# Mutating an antibody Fv against a TetR-type protein

The target was an HTH tetR-type domain-containing protein from Actinomycetes.

Target sequence: MDQRLARGARTRRRIARHGVDVASLEGLEGLSIGRLATDLRLSKSGVQTLFKTKENLQLAVAEAAREAFTEAVIRPAGTAPPGPPGRVPPGCAR

Starting Fv, numbered sequentially along each chain: VH: EVQLVESGGGLVQPGGSLRLSCAASGYNISSWSTHWVRQAPGKGLEWVARVNKDIDDTSYNQKFKGRFTLSVDNSKNTAYLQMNSLRAEDTAVYYCARGLLQWWGQGTLVTVSS VL: DIQMTQSPSSLSASVGDRVTITCRSSQSLLHSDGKNYLHWYQQKPGKAPKLLIYTASKLQSGVPSRFSGSGSGTDFTLTISSLQPEDFATYFCSQYLRLPFTFGQGTKVEIK

The two are predicted to dock like this:
């Protein structure tokens, strides 16, 4: 694999995994290329190049969320992003 | 059920050390940001540190540089805050929180006193 | 660091009153993405903070609609349109635009 392609793929995964934090509060529709770039100290244009569209970013974040939840803990309602910031208060049994 | 439970607080003398634990259940702690935030009695909140193990991102409030270390043990699904060279001003309830600080544990009290 | 200042430090109010709390940041919280990265929290004695509002104006799930947030840049307001008995608590604003995340000193809302 080209070293540039491998680095791009690692950076893309890093951004998507950070996006899981944001999406857990704001949903997929709340994702922002600019905010993720700022948080990870990357250029906005660099992040834009890796994803092209907000829809591609949303798909990548949704996949990262599914993998993180599947790898660790399977809940009865397991298709939702792990943790319930938008669904239940902390300490609820949902 | 998703929960965060802090433990390890207690009474410690100035200059001492203490390790706080943030045990997560219902999710993989390494896949999310975990923060420590403290609150001195009757005072406001102060952000201490953040770790996201999966993206290898750890950040500290510079106020605590060199004294506090944040780590994650995946096998125990637990984050740790190692606190060294403790001072009376470090007396506080220490909370762990997930994500963008939208989900908090109940806190553990650290008292630094002779 | 971005300093957060709340006003008032405390207030007394009756059930049914409209309550307004203000928060000022030392730097703009408006990101180039058009969002203001400000949280409002409620905290009751002996409990952890509970998130009420994110991005200055968005209501967290499960939070009653009597809570609302407004403002942009450096000036923000939390409003409780009709105060209920369970709303007597301390309220904090917080910025999460950049590290270190910082908090206002709090506003205690007491029963009159």
């Amino acid at each position: 694999m080209d070293q540039r392609l491998a680095r791009g793929a690692r950076t893309r995964r890093r951004i998507a995994r950070h996006g899981v934090d944001v999406a857990s509060l704001e949903g997929l529709e709340g994702l922002s290329i600019g905010r993720l770039a700022t948080d990870l100290r990357l250029s906005k244009s660099g992040v834009q190049t890796l994803f092209k569209t907000k829809e591609n970013l949303q798909l990548a974040v949704a996949e990262a969320a599914r993998e993180a939840f599947t790898e660790a803990v399977i809940r009865p309602a397991g298709t939702a992003p792990p943790g319930p910031p938008g669904r239940v208060p902390p300490g609820c049994a949902r | 059920e998703v929960q965060l439970v802090e433990s390890g607080g207690g009474l410690v003398q100035p200059g001492g050390s203490l390790r706080l634990s943030c045990a997560a259940s219902g999710y993989n702690i390494s896949s999310w940001s975990t923060h420590w935030v403290r609150q001195a009695p009757g005072k406001g909140l102060e952000w201490v540190a953040r770790v996201n193990k999966d993206i290898d991102d750890t950040s500290y409030n510079q106020k605590f540089k060199g004294r506090f270390t944040l780590s994650v043990d995946n096998s125990k699904n637990t984050a740790y805050l190692q606190m060294n060279s403790l001072r009376a001003e470090d007396t506080a309830v220490y909370y762990c929180a997930r994500g963008l600080l939208q989900w908090w544990g109940q806190g553990t009290l650290v008292t630094v006193s002779s | 660091d971005i300093q957060m200042t709340q006003s008032p430090s405390s207030l007394s109010a009756s059930v049914g009153d409209r309550v307004t709390i203000t928060c000022r940041s030392s730097q703009s919280l408006l990101h180039s993405d058009g969002k203001n990265y400000l949280h409002w929290y409620q905290q009751k004695p002996g409990k952890a903070p509970k998130l009420l509002i994110y991005t200055a104006s968005k209501l967290q799930s499960g939070v009653p609609s009597r809570f609302s947030g407004s403002g942009s840049g450096t000036d923000f307001t939390l409003t409780i349109s009709s105060l209920q008995p369970e709303d007597f608590a301390t309220y904090f604003c917080s910025q999460y635009l950049r590290l270190p995340f910082t908090f206002g000193q709090g506003t205690k809302v007491e029963i009159k």

All structures and binding outcomes here were computed, with no measurements behind them.

## The heavy-chain loops and the light-chain edge

The first mutant was heavy-chain S33H/Q102L. S33 had hydrogen-bonded to target D21 through both backbone and side chain, while Q102 had bonded to target S24 and rested against L25. Predicted target engagement fell far below that of the starting Fv, which remained the parent sequence. In a shifted pose, H33 only grazed target H18 and L40, and L102 scarcely reached target S24 and L25. Losing the polar bonds to this helix probably outweighed the contacts gained elsewhere, though neither mutation was tested alone.

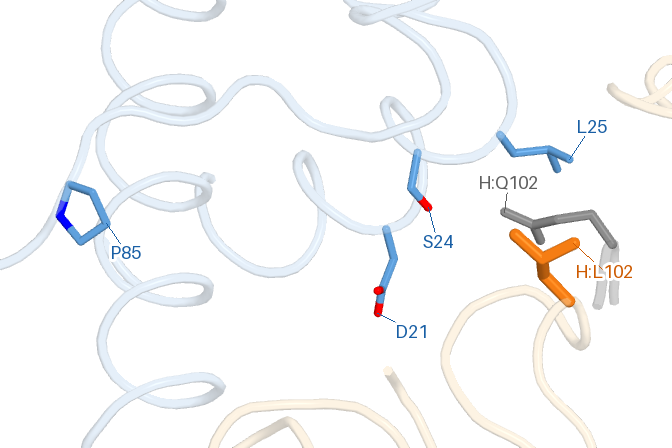
Heavy-chain Q102L near target D21, S24 and L25, with the old side chain gray, the new one orange and target residues blue. These views use one predicted model apiece and draw its polar contacts as dashes; only those that persist from model to model count as bonds in the text.

Next came heavy-chain S31Y/D54A. S31 had touched target A68, and D54 had formed a salt bridge with target R17. The predicted call was enhanced binding, and this mutant became the parent sequence. Y31 lay across target E67 and A68, A54 still packed against target R17, and the pose moved so that heavy-chain N52 hydrogen-bonded to target D21. The broader aromatic surface or the new bond may have repaid the lost salt bridge, but the credit could not be divided between the mutations.

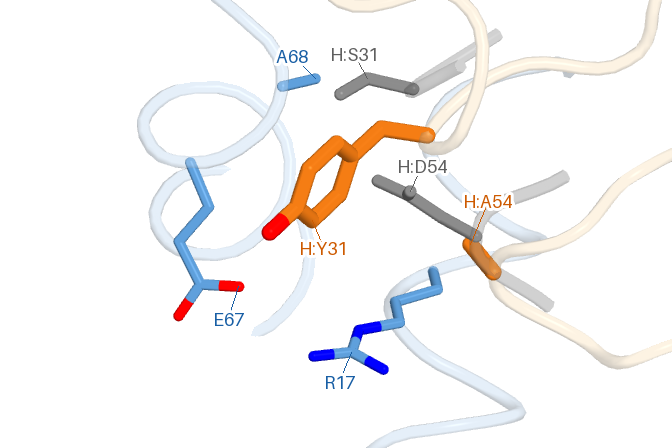
Heavy-chain S31Y/D54A with target R17, E67 and A68.

Light-chain Y54F removed the hydroxyl from a framework residue lying against target L25 and E26. In the prediction it appeared neutral, and it was not kept. F54 held the same contacts, suggesting that the ring did the packing and the hydroxyl added little.

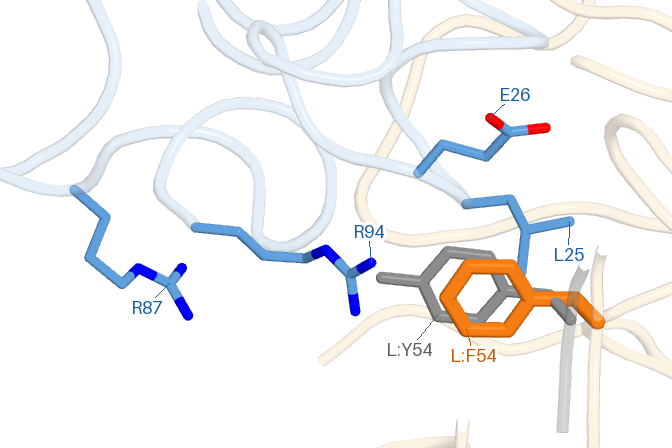
Light-chain Y54F beside target L25 and E26.

Heavy-chain Y31F was paired with light-chain K35R. Y31 had covered target E67 and A68, while K35 had made a salt bridge to target E26 and a hydrogen bond to the backbone of target G30. The modelled hold was neither tighter nor looser, so the parent sequence stood. F31 packed against target A68 and E71. R35 gave up the salt bridge, bonded to the backbone of target E29 and G30, and approached the like charge of target K54. A new bond from light-chain Y96 to target E26 may have helped offset those electrostatic costs.

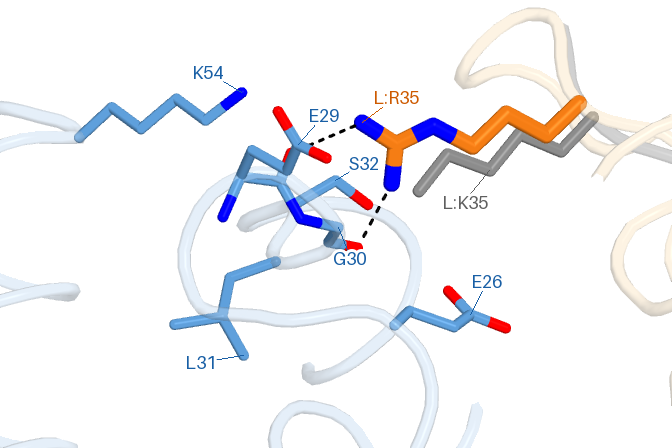
Light-chain K35R among target E26, E29, G30 and K54.

## Around heavy-chain CDR-H1

Heavy-chain N28V replaced a residue that only brushed target A68 and T70. The predicted association seemed to hold steady, and the mutation was left behind. V28 made a backbone-to-backbone hydrogen bond with target A68, and heavy-chain Y27 settled against target F69. The contacts did not explain why these additions brought no benefit.

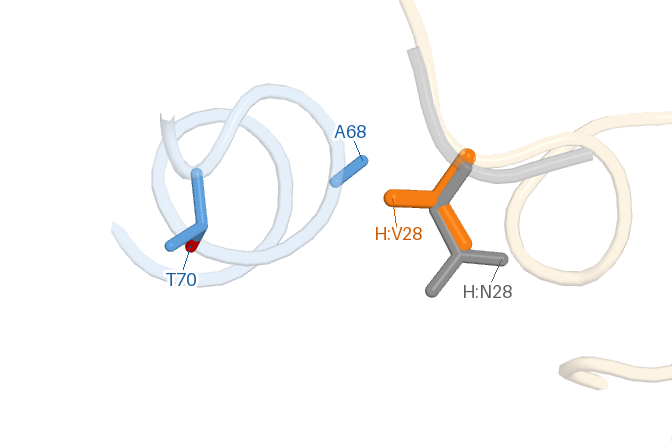
Heavy-chain N28V near target A68 and T70.

Heavy-chain G26I put a branched side chain where glycine had made no lasting target contact. Computed engagement was comparable to that of the parent sequence, which was retained. I26 found no steady partner either, so the position probably lay too far out to matter much.

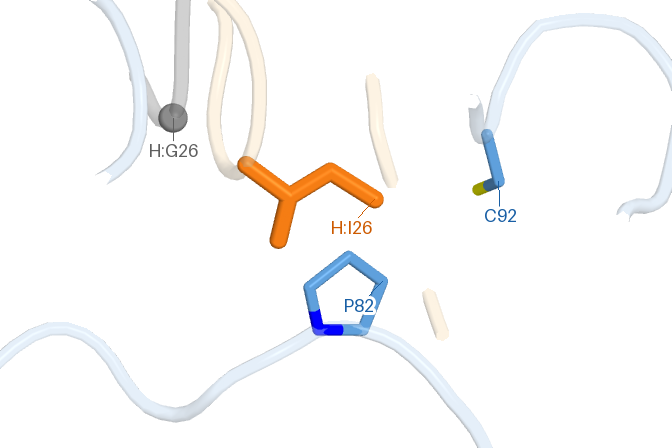
Heavy-chain G26I with target P82 and C92.

## Heavy-chain loops and light-chain CDR-L1

Heavy-chain Y31A/G99F shrank the residue on target E67 and A68 and enlarged a CDR-H3 glycine that just reached target D21. The prediction called for greatly reduced binding, and the mutant was dropped. A31 kept only target A68, while F99 pressed against target S24 in an altered pose. A bulky ring so near the target helix may have disturbed the fit, although the lost tyrosine could also have contributed.

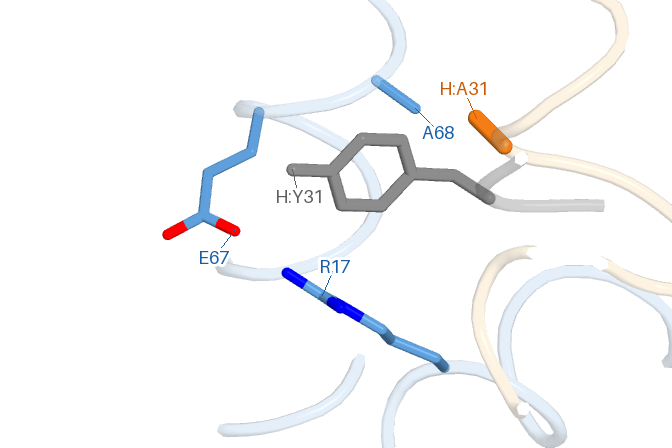
Heavy-chain Y31A with target R17, E67 and A68.

Heavy-chain A54S came with light-chain Y37Q. A54 had rested on target R17, and Y37 on target R35. As modelled, the pair appeared to compromise binding and was not carried forward. Both new residues kept those partners, but the light-chain contacts rearranged. Light-chain D33 gained a salt bridge to target R35 and lost its bond to target S32, while light-chain H31 lost its bond to target T38 and its packing against G34. The tyrosine ring may have braced this loop better than a flexible glutamine could, though the serine's share was unknown.

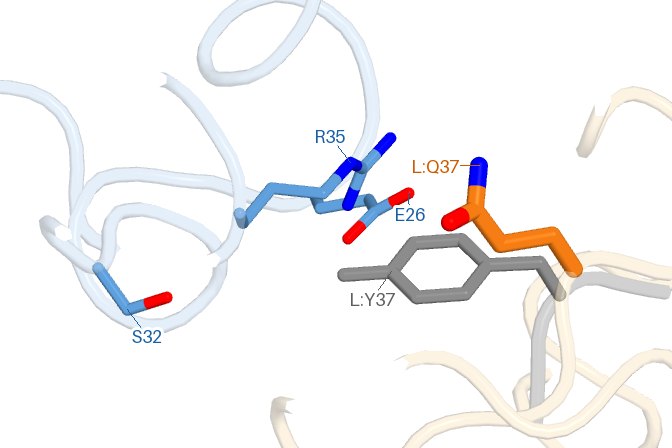
Light-chain Y37Q near target E26, S32 and R35.

Heavy-chain Y31L and light-chain Y37N together replaced the tyrosine on target E67 and A68 and the one on target R35. The predicted hold on the target was looser, and the parent sequence stayed. L31 touched only target A68, and N37 hardly reached target E26 or R35. The light-chain loop found new hydrogen bonds to target R35, T38 and D39, but again lost those from its H31 to target T38 and from its D33 to target S32. This repeated pattern suggested that Y37 helped position the loop.

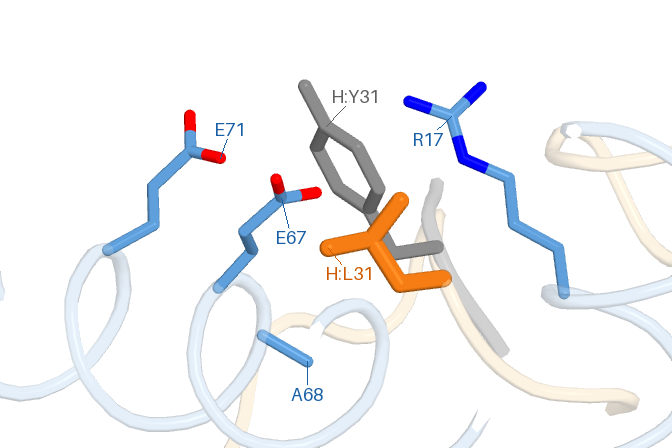
Heavy-chain Y31L with target E67, A68 and E71.

In heavy-chain D57P/G99L, the old aspartate had no stable target partner, and the glycine had sat at the edge of contact with target D21. The computed association deteriorated sharply, and the mutant was discarded. No reliable bound structure emerged, so new contacts could not be read. Leucine may have crowded the target helix, as suspected for phenylalanine, or proline may have distorted CDR-H2.

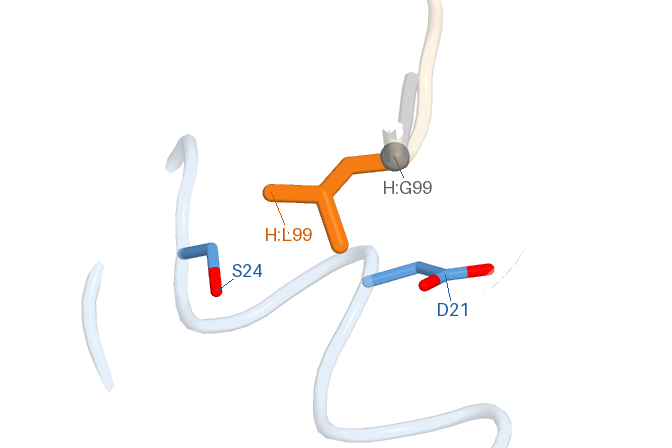
Heavy-chain G99L beside target D21 and S24.

Heavy-chain G26V/N52S changed the peripheral glycine and the asparagine bonded to target D21. Predicted engagement was about level with the parent sequence, and neither mutation was kept. V26 reached target A80 and P81, while S52 made no steady contact. Added packing, including heavy-chain Y27 against target F69, may have balanced the missing hydrogen bond.

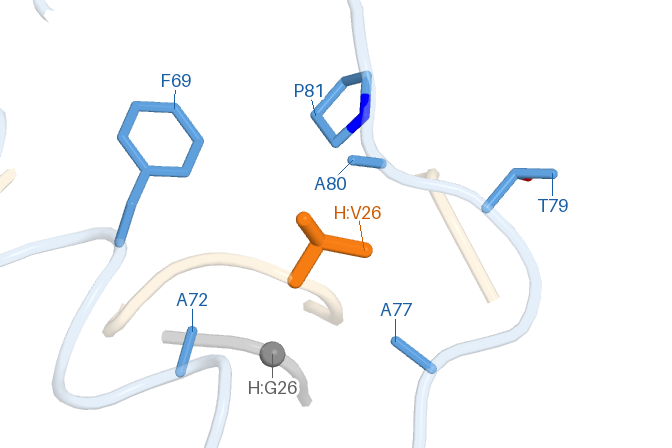
Heavy-chain G26V near target F69, A80 and P81.

Heavy-chain Y31L was then tried alone, removing the ring from target E67 and A68. The predicted call was no real change in binding, and Y31 stayed. L31 touched only target A68, so the ring and its reach to E67 looked dispensable when leucine took their place. This pointed to light-chain Y37N as the likely liability in the earlier pair.

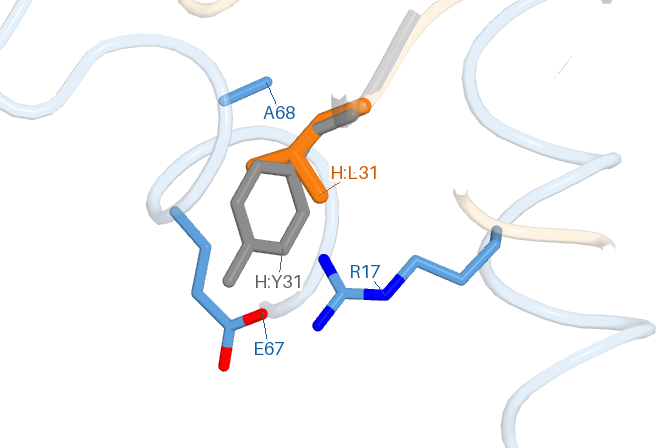
Heavy-chain Y31L with target R17, E67 and A68.

## Along the target helix from R14 to L25

Heavy-chain Y27F/N52R altered a tyrosine with no steady contact and the asparagine that hydrogen-bonded to target D21. In the prediction the pair appeared to weaken binding, and it was set aside. F27 skimmed target A72, while R52 formed a salt bridge with target D21 and bonded to the backbone of target R17. The pose moved, and heavy-chain I55 came off target H18. Accommodating the long arginine may have cost more than its charge pairing returned, but its effect was not isolated.

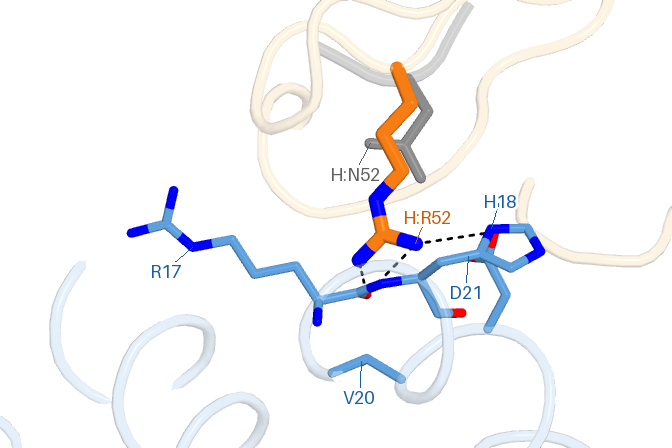
Heavy-chain N52R among target R17, H18 and D21.

Heavy-chain I55W/L100W enlarged two hydrophobic residues. I55 had packed along target R14, R17 and H18, with its backbone bonded to R14, and L100 had lain on target V22 and L25. The modelled hold loosened, leaving the parent sequence in place. W55 traded target R17 for L40. W100 kept the leucine's partners, spread onto target H18, D21 and R35, and bonded to the D21 backbone. The wider contact did not explain the decline, though the large rings may have pushed the Fv into a poorer pose.

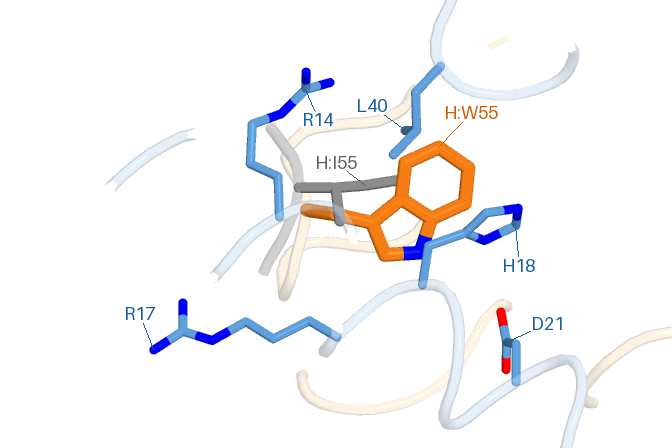
Heavy-chain I55W with target R14, R17, H18 and L40.

Heavy-chain G99S added a hydroxyl-bearing side chain where glycine had only grazed target D21. The predicted association improved, and this mutant became the parent sequence. S99 packed against target D21 and hydrogen-bonded to both D21 and S24. As the pose adjusted, heavy-chain N28 met target A72, heavy-chain W103 met target S24, and the backbone of heavy-chain A54 bonded to target R17. Serine probably suited a small polar space that phenylalanine and leucine were too large and nonpolar to use.

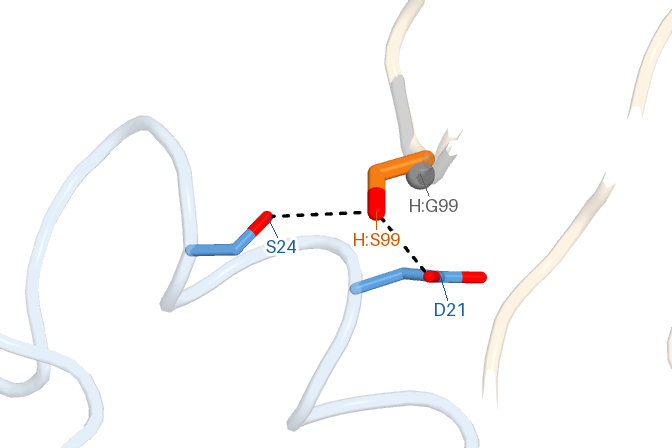
Heavy-chain G99S beside target D21 and S24.

Heavy-chain N52F was combined with light-chain H31F. N52 had bonded to target D21, and H31 had packed along target G34, R35 and T38 while bonding to T38. Predicted engagement was comparable to that of the parent sequence, so the pair was not adopted. Both hydrogen bonds disappeared, but F52 lay against target H18 and D21, and F31 preserved the histidine's packing. New links from heavy-chain D57 to target R14 and from the backbone of light-chain L97 to target R35 may have compensated.

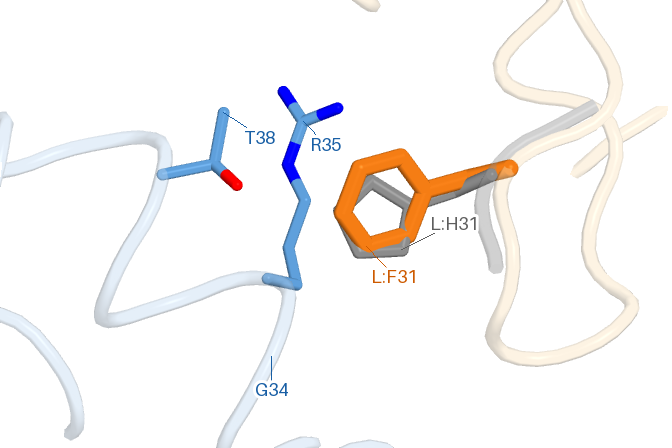
Light-chain H31F against target G34, R35 and T38.

## The whole interface

The best predicted design carried heavy-chain S31Y/D54A/G99S, with the light chain unchanged.

Final sequence: VH: EVQLVESGGGLVQPGGSLRLSCAASGYNISYWSTHWVRQAPGKGLEWVARVNKAIDDTSYNQKFKGRFTLSVDNSKNTAYLQMNSLRAEDTAVYYCARSLLQWWGQGTLVTVSS VL: DIQMTQSPSSLSASVGDRVTITCRSSQSLLHSDGKNYLHWYQQKPGKAPKLLIYTASKLQSGVPSRFSGSGSGTDFTLTISSLQPEDFATYFCSQYLRLPFTFGQGTKVEIK

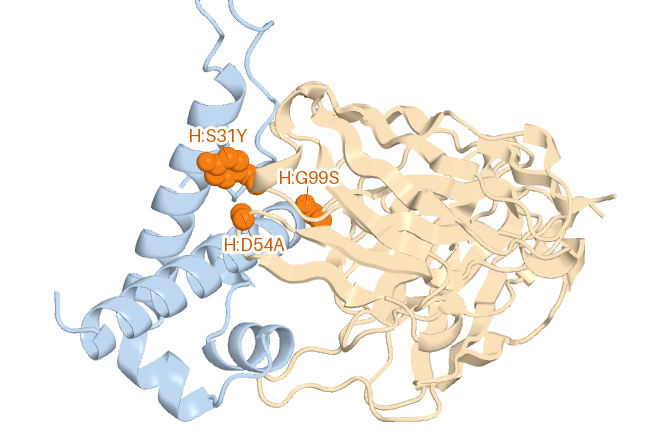
The final complex, with the target pale blue, the binder pale orange and side chains that differ from the start as orange spheres.

The predictions favored small polar side chains facing target D21 and S24. Serines at heavy-chain 33 and 99 supplied hydrogen bonds there, supported by heavy-chain Q102 and the more replaceable N52. Around them, medium-sized hydrophobic residues suited the helix, with heavy-chain I55 on target R14, R17 and H18, and heavy-chain L100 on target V22 and L25. Heavy-chain 31 accepted tyrosine, phenylalanine or leucine against target A68, and alanine served at heavy-chain 54 without a salt bridge.

On the light chain, the predictions favored keeping Y37 against target R35, a ring at position 54 over target L25 and E26, and a ring at position 31 along target G34, R35 and T38. They disfavored mutants with bulk at heavy-chain 99, lost hydrogen bonds at heavy-chain 33 and 102, arginine at heavy-chain 52, tryptophans at heavy-chain 55 and 100, or an amide at light-chain 37, although each of those warnings came from paired mutations. Extra contacts at the rim of heavy-chain CDR-H1 brought no clear predicted gain by themselves.